A tyrosine sits in the middle of an exposed strand on this target, its ring open to solvent and its backbone free to pair with a partner strand. Around it lie a greasy helical face and a loop rich in serine. The target is a DUF2299 domain-containing protein from Pyrodictiaceae, and the binder is a 65-residue minibinder. Everything below, structures and outcomes alike, is computed: a model's opinion of the interface, not a laboratory measurement.

Target sequence: MSEKGKTWIKELRKVLDELGVSYEAEENIRVHVGEVVVQIGEFEEGEKGYYVTTSINLPSSDSTLQEFDYYMNSFKTALKLILGLTGELKYELDTSLPDYPVLHVTRKFDDAGKLIENLKNVLKKLVEEGLVRASEGSVVEG
Starting binder sequence: QDRYEFEMTEEEWEEFFEFMENVARRLRRDFDDDGDDPEPSPPEARRILHEAFVAYLMRLIEKDQ

The tyrosine is target Y91. In the starting design, binder strand 1 (R3 to F6) runs along target residues Y91 to T95, joined backbone to backbone. Binder helix 1 lies over target F68, M72, F75 and L79, and helix 2 reaches the target loop around P59 and S60. Each design below changes the parent, meaning the best design so far.

## Design 1: D2->H/R46->P

True or false: D2->H/R46->P strengthens predicted binding to the target.

Result: False; predicted binding is essentially unchanged, and the parent stays. Binder residue 2, in the loop before strand 1, keeps its backbone hydrogen bonds to target T95 and its contact with S96; histidine also touches T95. On helix 2, R46 gives up a side-chain hydrogen bond to the backbone of target P59, while proline rests against S61, D62 and S63. The new contacts may offset the lost bond.

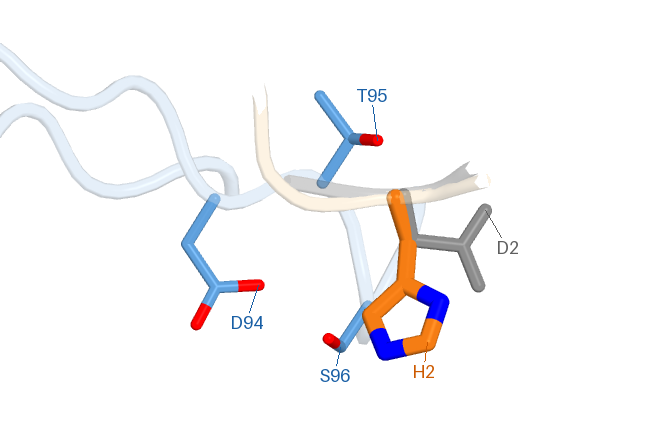
Close-up of D2->H, old side chain gray, new one orange, and target residues D94, T95 and S96 blue. Dashes in these pictures mark polar contacts in a single prediction; some don't hold up in repeat predictions, and the text doesn't count them.

## Design 2: M8->L/P43->Q

Is predicted binding preserved, improved, or reduced following M8->L/P43->Q?

Result: Reduced, so the parent stays. M8, in the loop after strand 1, lies against target Y91; leucine there makes only slight contact. P43, at the helix 2 end near target D62, contributes little before or after. R28 also loses its hydrogen bond to the backbone of L65. The weaker cover over Y91 may matter, but the two replacements are not separated.

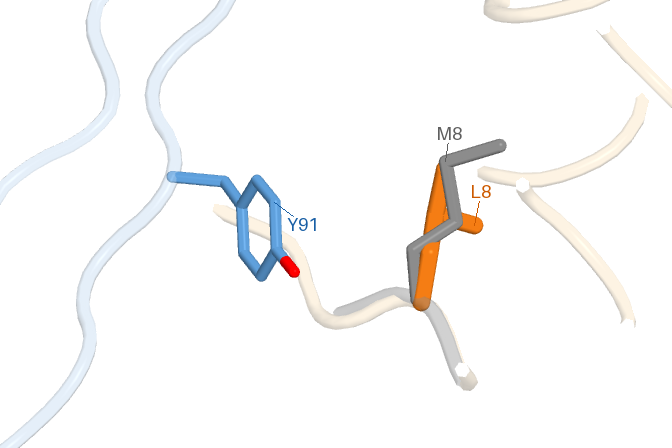
Close-up of M8->L with target residue Y91.

## Design 3: F16->Y

Does the F16->Y variant gain or lose predicted affinity for the target?

Result: It gains affinity in the prediction, and tyrosine 16 is carried forward. This helix 1 residue touches target F75 both before and after, so its own contact does not explain the gain. Elsewhere, the side chains of S41 and H50 pick up hydrogen bonds to the backbones of target L65 and P59, while M20 loses F68 and M72. The new hydrogen bonds may contribute.

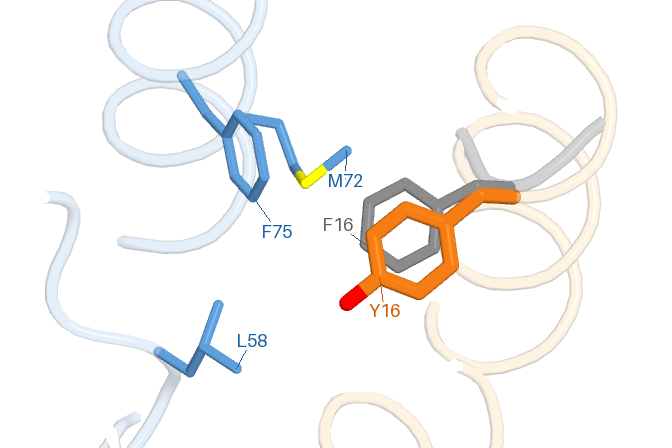
Close-up of F16->Y with target residues L58, M72 and F75.

## Design 4: D2->N/E44->R

Is D2->N/E44->R likely to be harmful to binding?

Result: Yes, likely harmful by the model's reckoning; the parent stays. Asparagine 2 keeps every contact aspartate has with target T95 and S96. Residue 44, on helix 2, has no steady target contact as glutamate or as arginine. The only recorded loss is F53's contact with target Y71, so the contacts leave the drop largely unexplained.

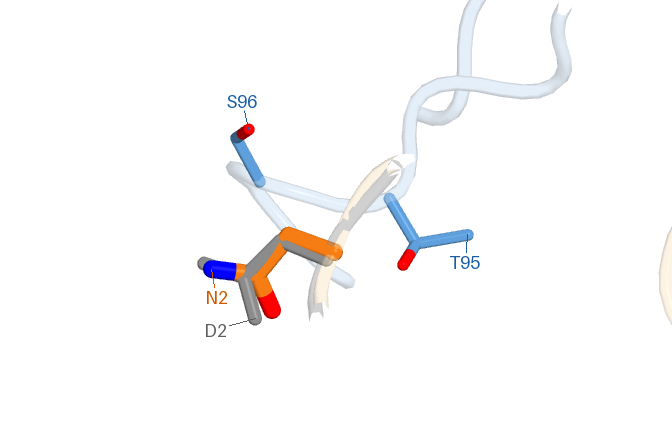
Close-up of D2->N with target residues T95 and S96.

## Design 5: D2->N/F53->S

Would D2->N/F53->S damage the interface between this binder and the target?

Result: No, it likely benefits predicted binding, and both replacements are carried forward. Asparagine 2 again keeps the T95 and S96 contacts. On helix 2, F53 touches target P59, F68, Y71 and M72, whereas serine keeps only P59. Yet M20 now reaches F68 and L57 reaches L58. A smaller residue 53 may leave room for these neighbors, though the pair is tested only together.

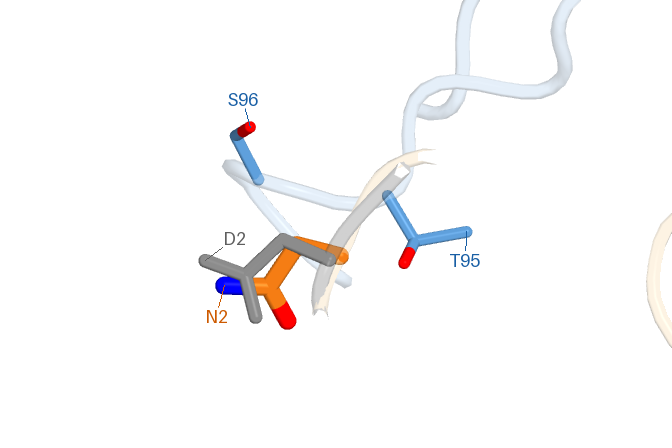
Close-up of D2->N with target residues T95 and S96.

## Design 6: R46->D/L49->I

Give a call on R46->D/L49->I: keep, cut, or indifferent?

Result: Indifferent; predicted binding is flat, and the parent stays. Arginine 46 touches target D62, S63 and T64; aspartate keeps S63 and gains a side-chain hydrogen bond to the backbone of L65. One turn along helix 2, isoleucine 49 holds leucine's contacts with P59 and F68 and adds L65. Leucine and isoleucine are alike in size and greasiness, which fits a small effect there.

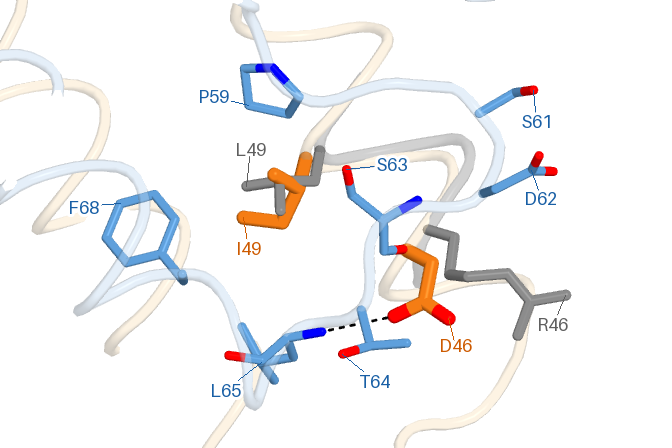
Close-up of R46->D/L49->I with target residues P59, S61, D62, S63, T64, L65 and F68.

## Design 7: M8->I/L49->I

True or false: M8->I/L49->I improves predicted binding.

Result: False; the prediction barely moves, and the parent stays. Isoleucine 8 still lies against target Y91, as methionine does, and isoleucine 49 again adds L65 to P59 and F68. R46 shifts from T64 toward S61, and H50 loses P59. One greasy side chain replaces another at both positions, which may be why little changes.

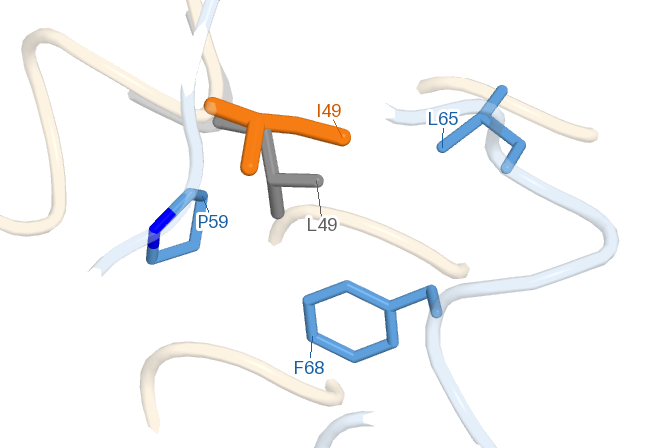
Close-up of L49->I with target residues P59, L65 and F68.

## Design 8: L49->I

Is predicted binding preserved, improved, or reduced when L49->I is made alone?

Result: Preserved, with the parent unchanged. On helix 2, isoleucine keeps target P59 and F68 and gains L65, and R28 also touches L65. The extra contact brings no visible benefit, perhaps because leucine already fills this greasy spot well.

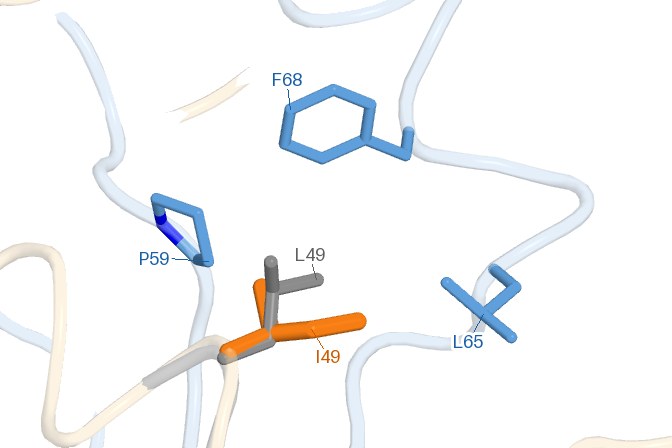
Close-up of L49->I, made alone, with target residues P59, L65 and F68.

## Design 9: Y4->F/F6->L

Does the Y4->F/F6->L variant gain or lose predicted affinity?

Result: Neither; the model sees no real change, and the parent stays. Both residues are on strand 1, and both keep their backbone pairing, residue 4 with target L93 and residue 6 with Y91. Leucine 6 still touches Y91 and E92 but loses F6's contacts with L93 and L103. The intact strand pairing may cushion that loss.

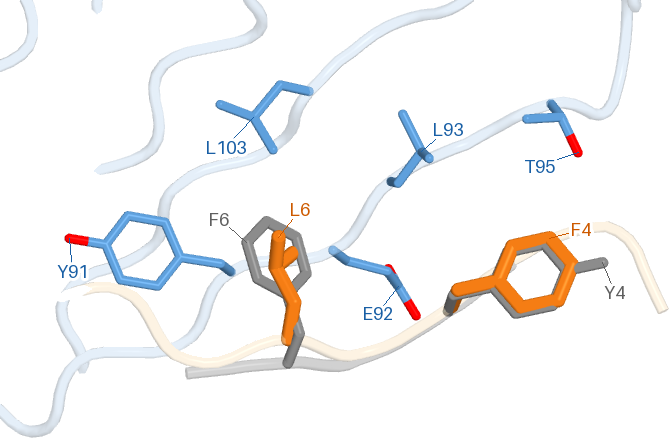
Close-up of Y4->F/F6->L with target residues Y91, E92, L93, T95 and L103.

## Design 10: A24->K

Is A24->K likely to be harmful to binding?

Result: No, likely neutral in the prediction; the parent stays. On helix 1, A24 touches target F68. Lysine trades that for a salt bridge with D69, an attraction of opposite charges. Meanwhile E21 loses its salt bridge with target K76, and R28 its hydrogen bond to the backbone of L65. The gain and the losses may cancel.

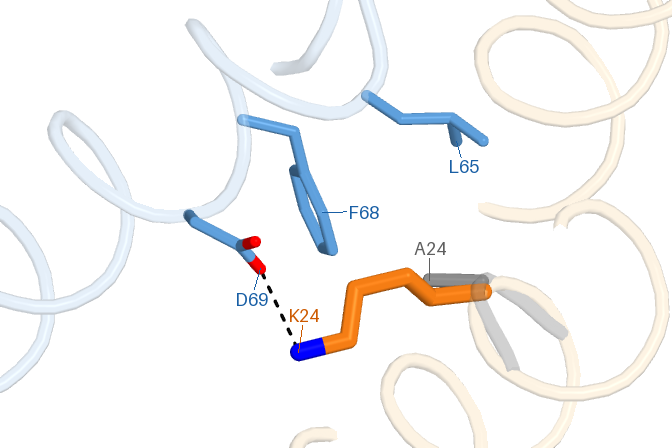
Close-up of A24->K with target residues L65, F68 and D69.

## Design 11: E5->Y/M8->R

Does E5->Y/M8->R damage the predicted interface between this binder and the target?

Result: Yes, predicted binding likely suffers, and the parent stays. On strand 1, E5 forms a salt bridge with target K90 but sits uncomfortably near the like-charged E92. Tyrosine touches both without any charge. Arginine 8 keeps contact with Y91 and adds a backbone hydrogen bond to it. Losing the K90 salt bridge may cost more than easing the E92 repulsion returns, but arginine 8 could also be to blame.

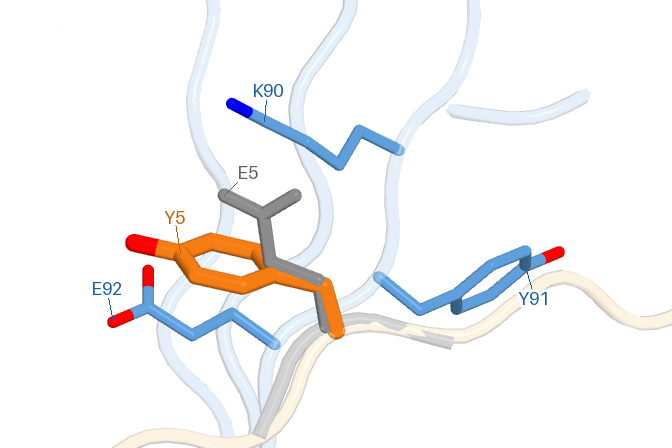
Close-up of E5->Y with target residues K90, Y91 and E92.

## Design 12: F6->K/S53->W

Keep, cut, or indifferent: what is the call on F6->K/S53->W?

Result: Cut; predicted binding worsens by a large margin, and the parent stays. F6, on strand 1, nestles among target Y91, E92, L93 and L103, and S53, on helix 2, touches P59. With both replaced, the model cannot place either new side chain reliably. A charged lysine in F6's greasy surroundings is a plausible cause, but bulky tryptophan is not ruled out.

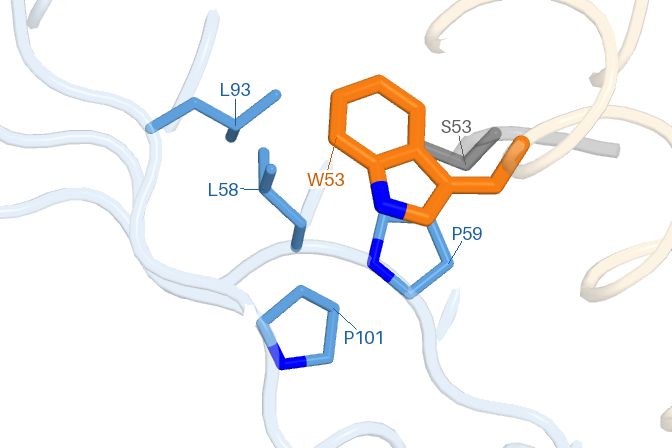
Close-up of S53->W with target residues L58, P59, L93 and P101.

## Design 13: R3->Q/M8->F

True or false: R3->Q/M8->F strengthens binding in the prediction.

Result: False; predicted binding gets much weaker, and the parent stays. R3, at the start of strand 1, makes salt bridges with target E92 and D94. Uncharged glutamine only touches D94. Phenylalanine 8 gains a backbone hydrogen bond to Y91 but loses methionine's side-chain contact with it. The missing positive charge opposite two acids is a likely contributor, though the pair is not separated.

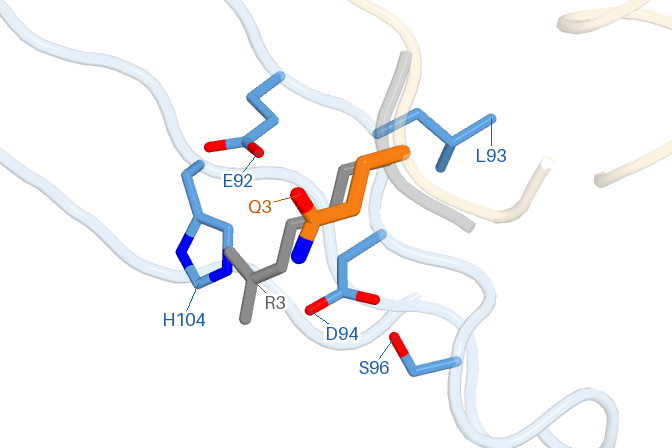
Close-up of R3->Q with target residues E92, L93, D94, S96 and H104.

## Design 14: M20->R/L57->V

Is predicted binding preserved, improved, or reduced with M20->R/L57->V?

Result: Reduced, and severely; the parent stays. On helix 1, M20 touches target F68. Arginine touches P59, F68 and M72, so more contact does not mean a better prediction. Valine 57, on helix 2, keeps L58 and L93. Y16, E21 and L27 lose their contacts with F75, K76 and L65. Arginine's charge probably sits poorly on this greasy patch, though the smaller valine may also matter.

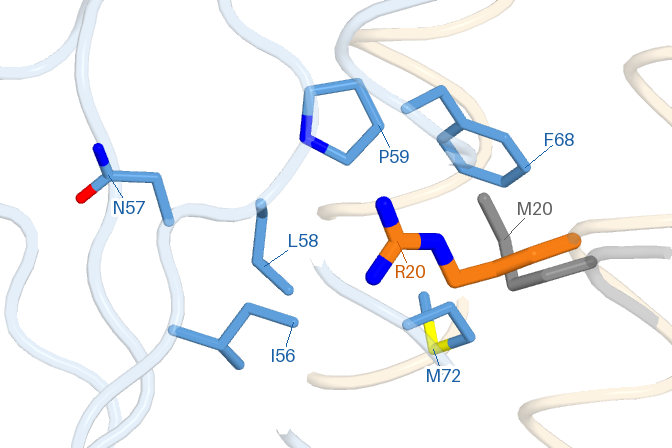
Close-up of M20->R with target residues I56, N57, L58, P59, F68 and M72.

## Design 15: W13->L/R46->D

Does the W13->L/R46->D variant gain or lose predicted affinity?

Result: It gains affinity in the prediction, and both replacements are carried forward. On helix 1, W13 touches target F75, L79, Y91 and L103 and hydrogen-bonds to Y91. Leucine keeps L79 and Y91 and adds I82. Nearby, E7 gains a salt bridge with K90, M8 a backbone hydrogen bond to Y91, and E10 contact with L83. Aspartate 46 keeps only S63. The slimmer leucine may let its neighbors settle closer, but the pair is never split on this parent.

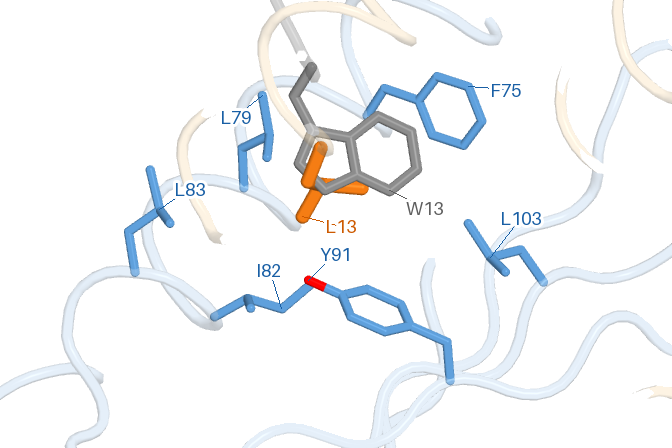
Close-up of W13->L with target residues F75, L79, I82, L83, Y91 and L103.

## Design 16: F6->Y/L27->F

Is F6->Y/L27->F likely to be harmful to binding?

Result: Yes, the model expects serious harm, and the parent stays. F6 is the strand 1 residue set among target Y91, L93 and L103; L27, on helix 1, touches L65. Neither replacement is placed with confidence. Tyrosine's polar hydroxyl may suit F6's greasy surroundings poorly, but the larger ring at 27 could equally be responsible.

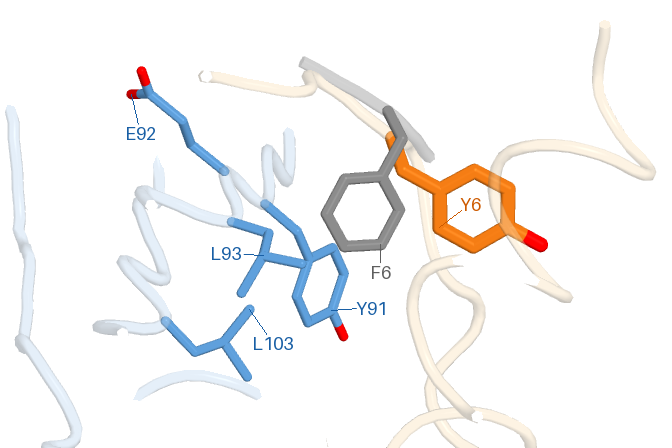
Close-up of F6->Y with target residues Y91, E92, L93 and L103.

## Design 17: L49->I

With leucine 13 and aspartate 46 now in the parent, does L49->I damage the predicted interface?

Result: No, predicted binding likely holds, and the parent stays. Isoleucine again keeps target P59 and F68 and adds L65. L13 gains F75 and M20 gains M72, while E21 loses its salt bridge with K76 and S53 loses P59. These shifts may balance out.

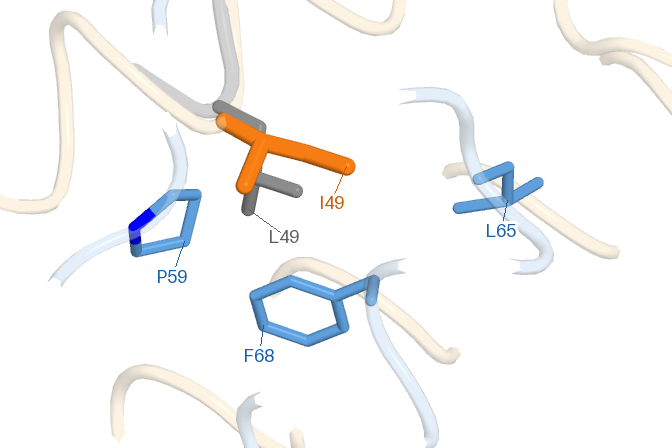
Close-up of L49->I on the current parent, with target residues P59, L65 and F68.

## Design 18: F31->L/L49->I

What is the call on F31->L/L49->I: keep, cut, or indifferent?

Result: Indifferent; the prediction is flat, and the parent stays. F31, at the far end of helix 1, has no steady target contact, and leucine only grazes L65. Isoleucine 49 keeps P59 and F68. Residue 31 probably matters little because it lies at the interface's margin.

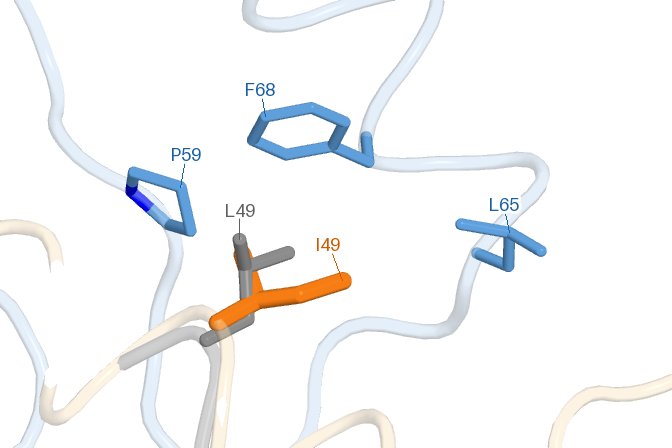
Close-up of L49->I, made alongside F31->L, with target residues P59, L65 and F68.

## What this target wants from a binder

The best design overall is the one from W13->L/R46->D. It carries D2->N, F16->Y, F53->S, W13->L and R46->D, and is predicted to be far better than the start.

Final binder sequence: QNRYEFEMTEEELEEYFEFMENVARRLRRDFDDDGDDPEPSPPEADRILHEASVAYLMRLIEKDQ

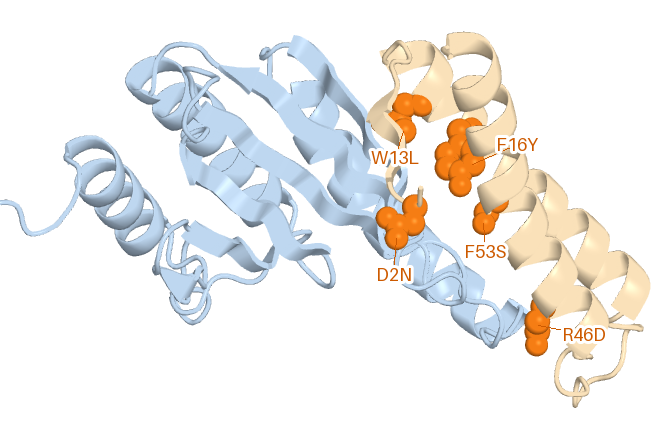
The whole final complex, target pale blue and binder pale orange, with the side chains that differ from the start as orange spheres.

The predictions favor a binder strand paired along target Y91 to T95. Position 3 appears to want a positive charge facing E92 and D94. Position 6 favors a purely greasy side chain: leucine is tolerated, while the designs with lysine or tyrosine fare far worse, each alongside a second replacement. Position 8 does best with methionine, and isoleucine passes; leucine, arginine and phenylalanine all appear in weaker designs, never alone.

On helix 1, the predictions favor a greasy residue at 20, against F68, and accept a modest leucine at 13. Tyrosine suits position 16, the one gain isolated to a single replacement. At 24, alanine and lysine do equally well.

On helix 2, leucine and isoleucine are interchangeable at 49. Serine at 53 belongs to an improved design, and tryptophan there to a much poorer one. Position 46 is permissive.

What to avoid, with the doubt that paired replacements leave, is charge on the greasy patches, loss of the positive charge at 3, and the assumption that bigger side chains or more contacts mean better predicted binding.